Redesigning an antibody against steroid Delta-isomerase

The target is steroid Delta-isomerase from Actinomycetes: MAAQQIRETAERYVQLVATGPTSEILSLYAPDAVVEDPIGSDPRHGHEAIEQLYQALESMERKTELHAARIVGNHAAVSFTLVGEAGGHRMTLSAIDAMEFDEQGRITSMRAYWGPRRPDQRTDLSPATGPSAR

The starting antibody Fv, with its heavy chain (HC) and light chain (LC) each numbered sequentially: VH: EVQLVESGGVVVQPGGSLRLSCAASGFTFEFRIMSWVRQAPGKGLEWVSLISPDGDDKYYADSVKGRFTISRDNSKNSLYLQMSSLRAEDTALYYCASLLPGPSGLIPRGMDVWGKGTTVTVSS VL: DIQMTQSPSSLSASVGDRVTITCQASQVVKKALNWYQQKPGKAPKLLIYDASYLQTGVPSRFSGSGSGTDFTFTISSLQPEDIATYYCQQSWSIPLTFGPGTKVDIK

This is the structural model for those sequences.
């Protein structure tokens, strides 16, 4: 699998999350693909279950900004920001999506990493340079 | 087993204060929008408040704004509602609820997990 | 704020009947509309989310449809255990708002 093809699919995915219909997002997925969004949630198997996830996006105005995509073999890690607006409120999410691809360049696995603050967001905890803060 | 358990409901005088707690288990609490919903005796459901997964975004019904504060402690899998300046119309069964995850986790959806509720009675 | 109405406010039907409840939003909510069942003395239970999707573990006799402002909830063949009050709720806009409920009884 050429890394350029995987990169283009990942970039198209982020664009479709912002502007595309659910059917185009689904066309990027293999028929038996598995999605965890976010990681640790119940897995969604196959197009029918994955469709339900992305149809929620159609209920809001949304924009995305791609920050980085890293490709290794048949895997990609994609960093982006999603801004969603519905009913007069606005929320912003920064996510990393980990993707695996088949030989036809379709997504077979997607795991989305987003959530509340992580250790790298805690500026007052620097255990590597001082007394243990564990 | 996915579970939400509320506590702290008591009889309290008008103008009093009370803190409700909700303990979550069996799911990844820190990724969920959480909400309080109340139901006055013999009445329908009324949304009270919700809080984003990281706790930074908080929203309130007009009827409680300025008197109630929602908060969460993700390290304890706990949701809280601090109530003050309580009124007779705040008498209700208070439910803790978790919202379905969305693609961003920021957009409210249906409430798929509910506790059994804790009763708050505001009576002189 | 988006006000929700439901019709009818109550109904009685026989076991096996088709039951239909309607819900109307005062403003467009697209498909951000959910349906809950609440049995006496119990917490609400999500049945239908995003207008038409069946929550895991919910019997297939329950269904929902609609978009925009007008929504329909259907029980295709009423069962004795379906005695409950049913609520619609929009999740398009904060504040989140519920309909007033429809009480369903067996004749």

All structures and binding outcomes here are computed rather than measured.

1. Problem: What happens with G to D at HC position 105 and Y to S at LC position 53? Solution: The variant scores below the starting design, which remains the template. LC Y53 lies against the target's helical Q52 and Q55, hydrogen-bonding to Q55, while HC G105 grazes target W114. Serine probably cannot cover the same surface, but the variant has no reliable pose to confirm that.

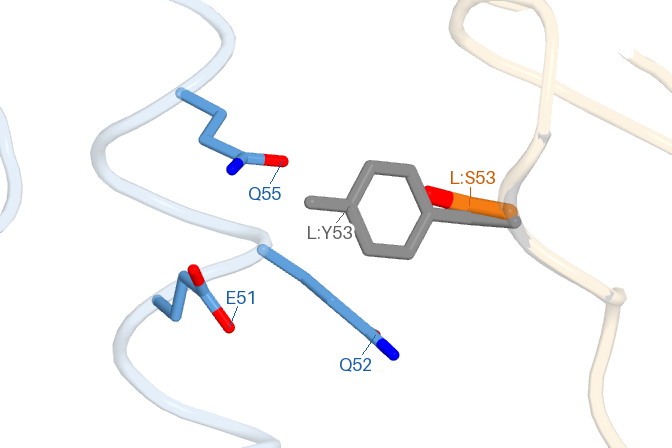
Y to S at LC position 53, overlaid on the earlier pose near target E51, Q52 and Q55, with the old side chain gray, the new one orange and the target blue. The close-ups each come from a single predicted structure, whose polar contacts are dashed; the text follows the consensus of the predictions, so the two can differ.

2. Problem: How do Y to R at LC position 53 and W to F at LC position 92 fare? Solution: Predicted affinity is about unchanged, and the template stays. R53 keeps the Q55 contacts and trades Q52 for a salt bridge to target E51. W92 rests on target S59, M60, A86 and G87, whereas the smaller F92 only skims this patch. LC K30 picks up S59. Gains and losses may cancel.

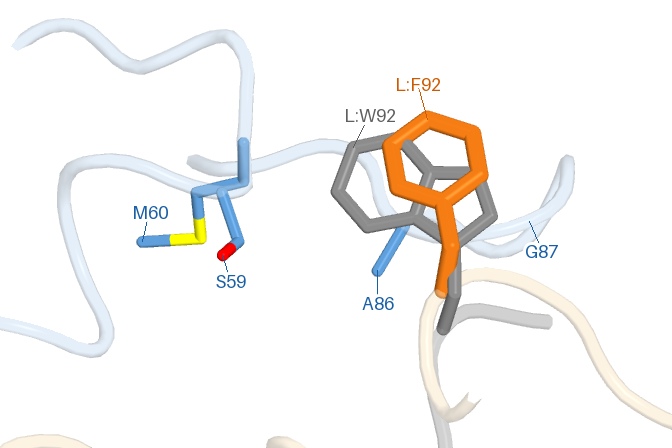
W to F at LC position 92, with target S59, M60, A86 and G87.

3. Problem: What about Y to D at LC position 49 and Y to K at LC position 53? Solution: The pair is predicted to bind worse and is dropped. Both tyrosines hydrogen-bond to the target helix, framework Y49 through Q52. The new arrangement is uncertain, but aspartate may be too short to take over that bond.

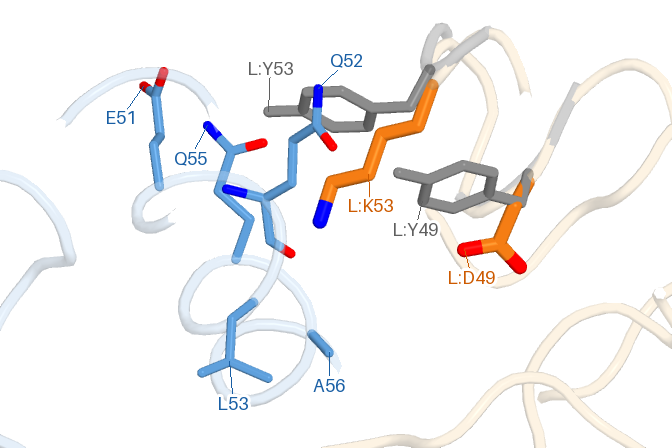
Y to D at LC position 49 and Y to K at 53, overlaid on the earlier pose near target E51, Q52, Q55 and A56.

4. Problem: Where do L to A at HC position 106 and Y to D at LC position 53 lead? Solution: Predicted affinity decreases, so neither is kept. L106, in CDR-H3, leans on M91 in a target strand. Alanine offers less hydrophobic surface, and D53 could repel target E51, though no dependable pose emerges to check either idea.

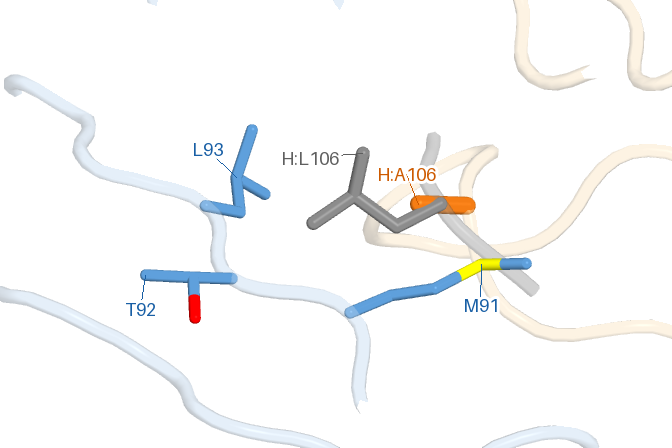
L to A at HC position 106, with target M91, T92 and L93.

5. Problem: What follows from Y to L at HC position 59 and I to D at HC position 107? Solution: This design scores below the template and is set aside. Y59 only brushes target H89, while I107 sits against target M60. The variant cannot be placed confidently, but a charge beside that greasy methionine is a plausible cost.

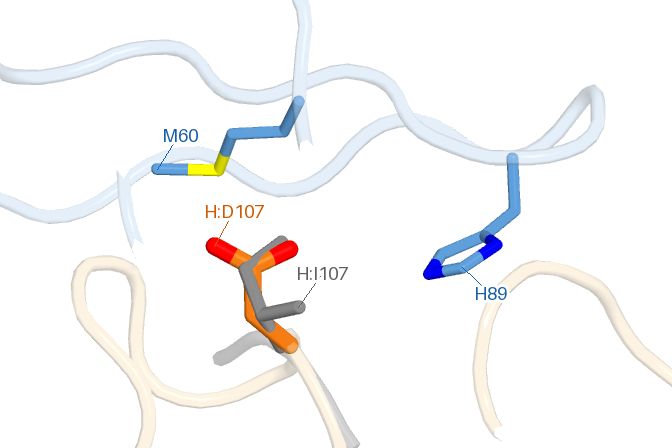
I to D at HC position 107, overlaid on the earlier pose near target M60 and H89.

6. Problem: How does P to E at HC position 103 combine with Y to S at LC position 53? Solution: The result is predicted to bind worse, and the template stands. P103 nestles against the target's nonpolar L53, A56 and L57, an unpromising site for glutamate. The pose is unresolved, however, and S53 also appears in round 1, so proline's share is unknown.

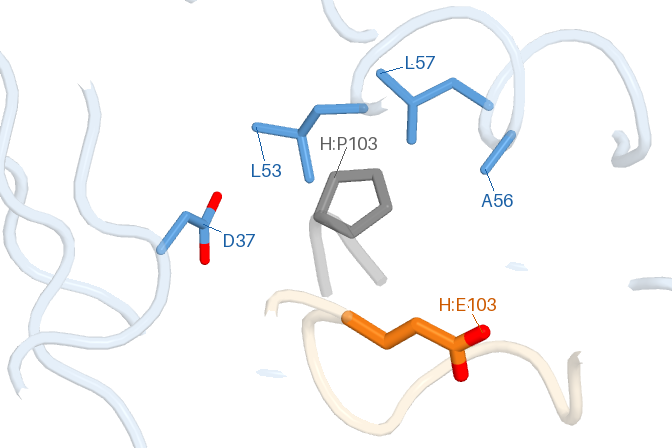
P to E at HC position 103, overlaid on the earlier pose near target D37, L53, A56 and L57.

7. Problem: What comes of L to I at HC position 106, I to T at HC position 107 and Y to P at LC position 53? Solution: The trio scores below the template and is discarded, with no trustworthy pose. Isoleucine preserves the chemistry facing target M91, but threonine brings polarity toward M60, and proline cannot donate tyrosine's hydrogen bond to Q55. Any of the swaps could contribute.

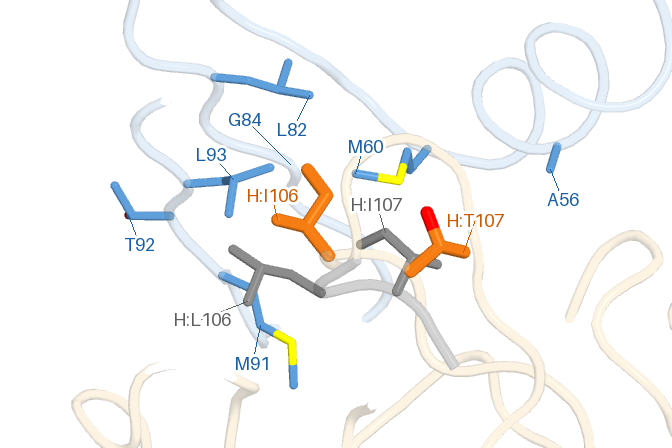
L to I at HC position 106 and I to T at 107, with target M60, L82, M91 and L93.

8. Problem: What do P to W at HC position 101 and W to N at LC position 92 do? Solution: Predicted affinity falls, leaving the template in place. P101 hardly reaches target R44, but replacing it could reshape CDR-H3. Asparagine has far less surface than W92 to offer the target's S59 patch. Without a convincing pose, both explanations are guesses.

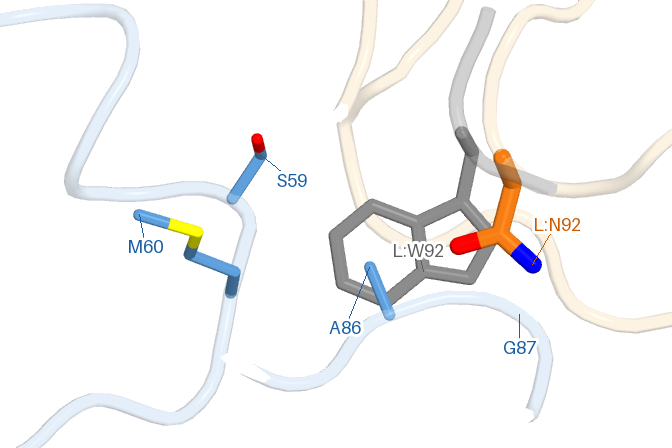
W to N at LC position 92, with target S59, M60, A86 and G87.

9. Problem: How about L to V at HC position 106 and W to Y at LC position 92? Solution: This pair is predicted to bind better and becomes the template. V106 still meets target M91, while Y92 keeps S59 and gives up M60, A86 and G87. The contacts do not explain the gain, but they suggest tryptophan's broad footprint is dispensable.

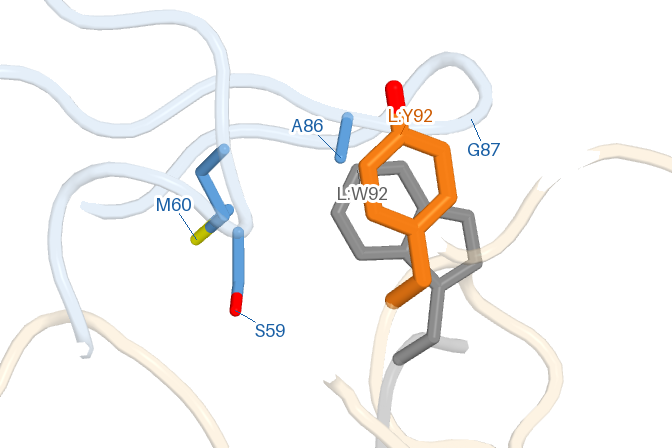
W to Y at LC position 92, with target S59, M60, A86 and G87.

10. Problem: What is the effect of R to P at HC position 109 and Y to Q at LC position 53? Solution: Predicted affinity decreases sharply, and both swaps are dropped. Despite lying near the target's like-charged R44, R109 hydrogen-bonds to the Q52 backbone and touches A56. Y53 holds the same helix, so disturbing both may loosen that grip, although the variant's placement is uncertain.

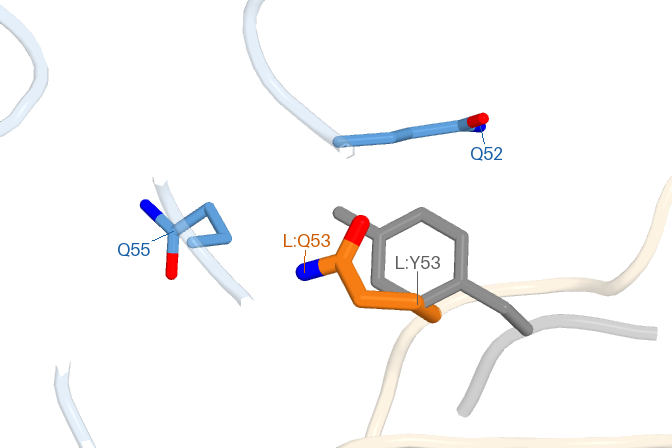
Y to Q at LC position 53, with target Q52 and Q55.

11. Problem: What happens with V to H at HC position 106 and Y to E at LC position 53? Solution: The design scores far below the template and is not kept. Histidine is bulkier and more polar than the valine against target M91, and glutamate replaces the ring on Q52 and Q55 with a negative charge near E51. No firm pose supports either explanation.

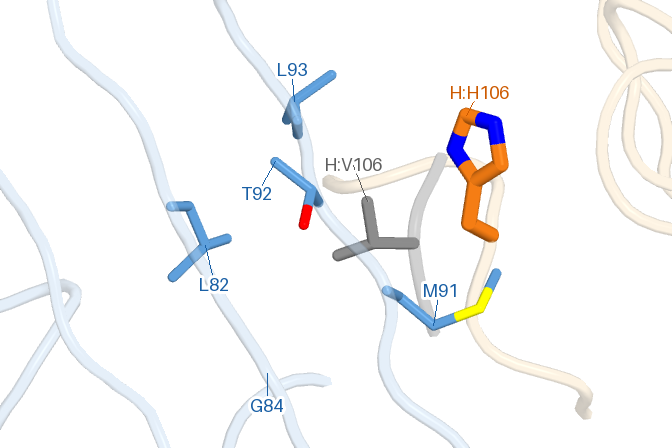
V to H at HC position 106, with target L82, M91 and L93.

12. Problem: How do E to R at HC position 30 and Y to K at LC position 92 perform? Solution: Predicted affinity increases greatly, giving a new template. K92 retains target S59. Where E30 touches target P116, R30 lies against R118 despite their matching charges. Elsewhere, HC P53 gains P116, HC S75 gains P119, and the LC K31 backbone hydrogen-bonds to S59. The benefit may come from this wider reseating, but neither swap can be credited alone.

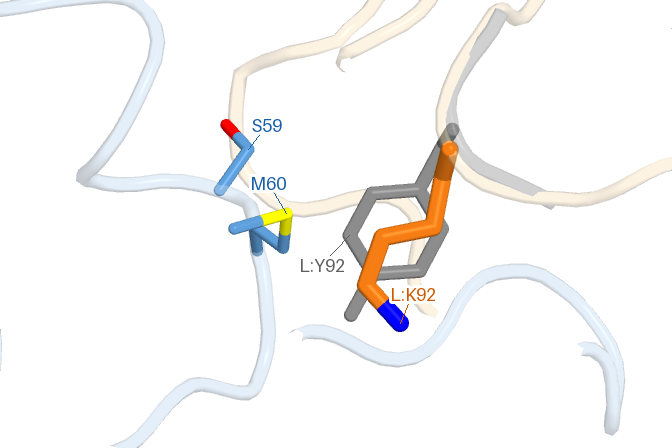
Y to K at LC position 92, with target S59 and M60.

13. Problem: What about K to F at LC position 92 and S to N at LC position 93? Solution: The variant is predicted to bind worse, so the template holds. F92 still touches target S59, and N93 preserves serine's hydrogen bond to the G87 backbone while adding some packing there. However, HC P53 loses P116 and LC K31 loses its bond to S59, which may explain the decline.

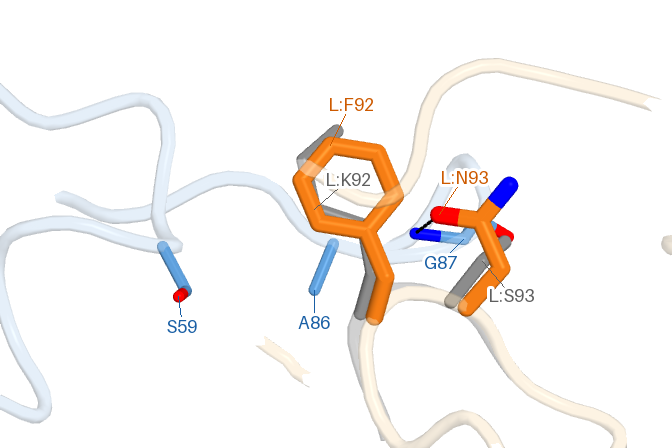
K to F at LC position 92 and S to N at 93, with target S59, A86 and G87.

14. Problem: Where do S to Y at HC position 104, I to F at HC position 107 and K to Y at LC position 92 lead? Solution: Together they score above the template and replace it. S104 touches only target L93, but Y104 reaches in among F80, L82, L93, A95, A112 and W114. It also hydrogen-bonds to Y13 and D97 and, through its backbone, to D37. A ring with a polar tip suits such a greasy pocket with polar partners inside. F107 extends beyond M60 to L57, R62, L82 and G84, and Y92 keeps S59. The added packing likely outweighs the lost contacts of HC R30 with R118 and HC S75 with P119.

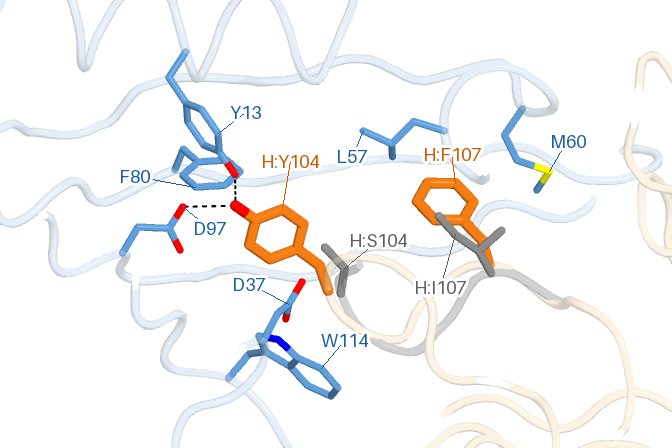
S to Y at HC position 104 and I to F at 107, with target Y13, D37, L57, M60, F80, D97 and W114.

15. Problem: What do D to S at HC position 57 and K to T at HC position 58 change? Solution: Predicted affinity increases, and both are carried forward. Neither CDR-H2 position touches the target consistently, before or after. HC R30 moves near target R118 again, and HC Y59 loses a hydrogen bond to the R90 backbone. Neither shift accounts for the gain, which may be indirect.

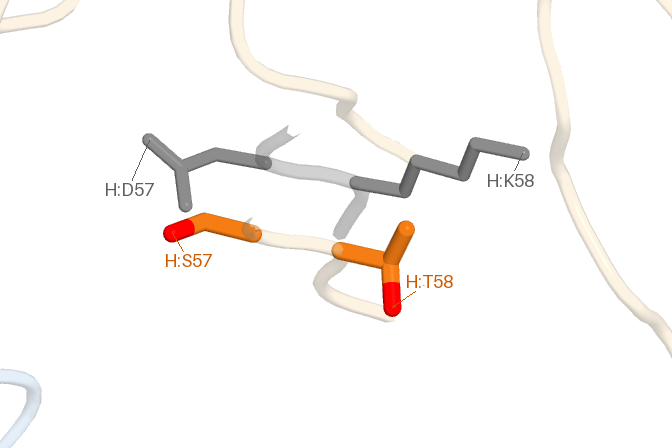
D to S at HC position 57 and K to T at 58, with no target residue close enough to draw.

The round 15 design is the best overall, with a confidently modelled interface, and it is predicted to bind far better than the start: VH: EVQLVESGGVVVQPGGSLRLSCAASGFTFRFRIMSWVRQAPGKGLEWVSLISPDGDSTYYADSVKGRFTISRDNSKNSLYLQMSSLRAEDTALYYCASLLPGPYGVFPRGMDVWGKGTTVTVSS VL: DIQMTQSPSSLSASVGDRVTITCQASQVVKKALNWYQQKPGKAPKLLIYDASYLQTGVPSRFSGSGSGTDFTFTISSLQPEDIATYYCQQSYSIPLTFGPGTKVDIK

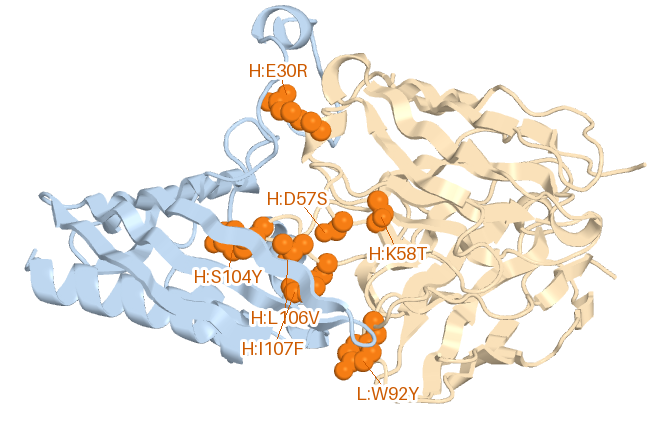
The final complex, with the target pale blue, the binder pale orange and side chains that differ from the start as orange spheres.

So what does this target want? The predictions favor a CDR-H3 that fills its hydrophobic pocket: tyrosine at HC 104 bonding to target Y13 and D97, proline at 103 against the helix, compact valine at 106 and phenylalanine at 107 beside M60. They also favor holding the target's E51 to S59 helix with HC R109 and LC Y53, where arginine is the only replacement seen without a decline. LC 92 can be tyrosine or lysine against S59, with LC S93 bonding to the G87 backbone. At the rim, they favor HC R30, P53 and D54 around target P116, and small polar residues at HC 57 and 58.

Designs with charged or polar side chains at HC 103, 106 or 107, proline at HC 109, or small or acidic residues at LC 53 all score lower, so the predictions argue for avoiding these. Because every swap comes with at least one other, these single-position preferences remain inferences.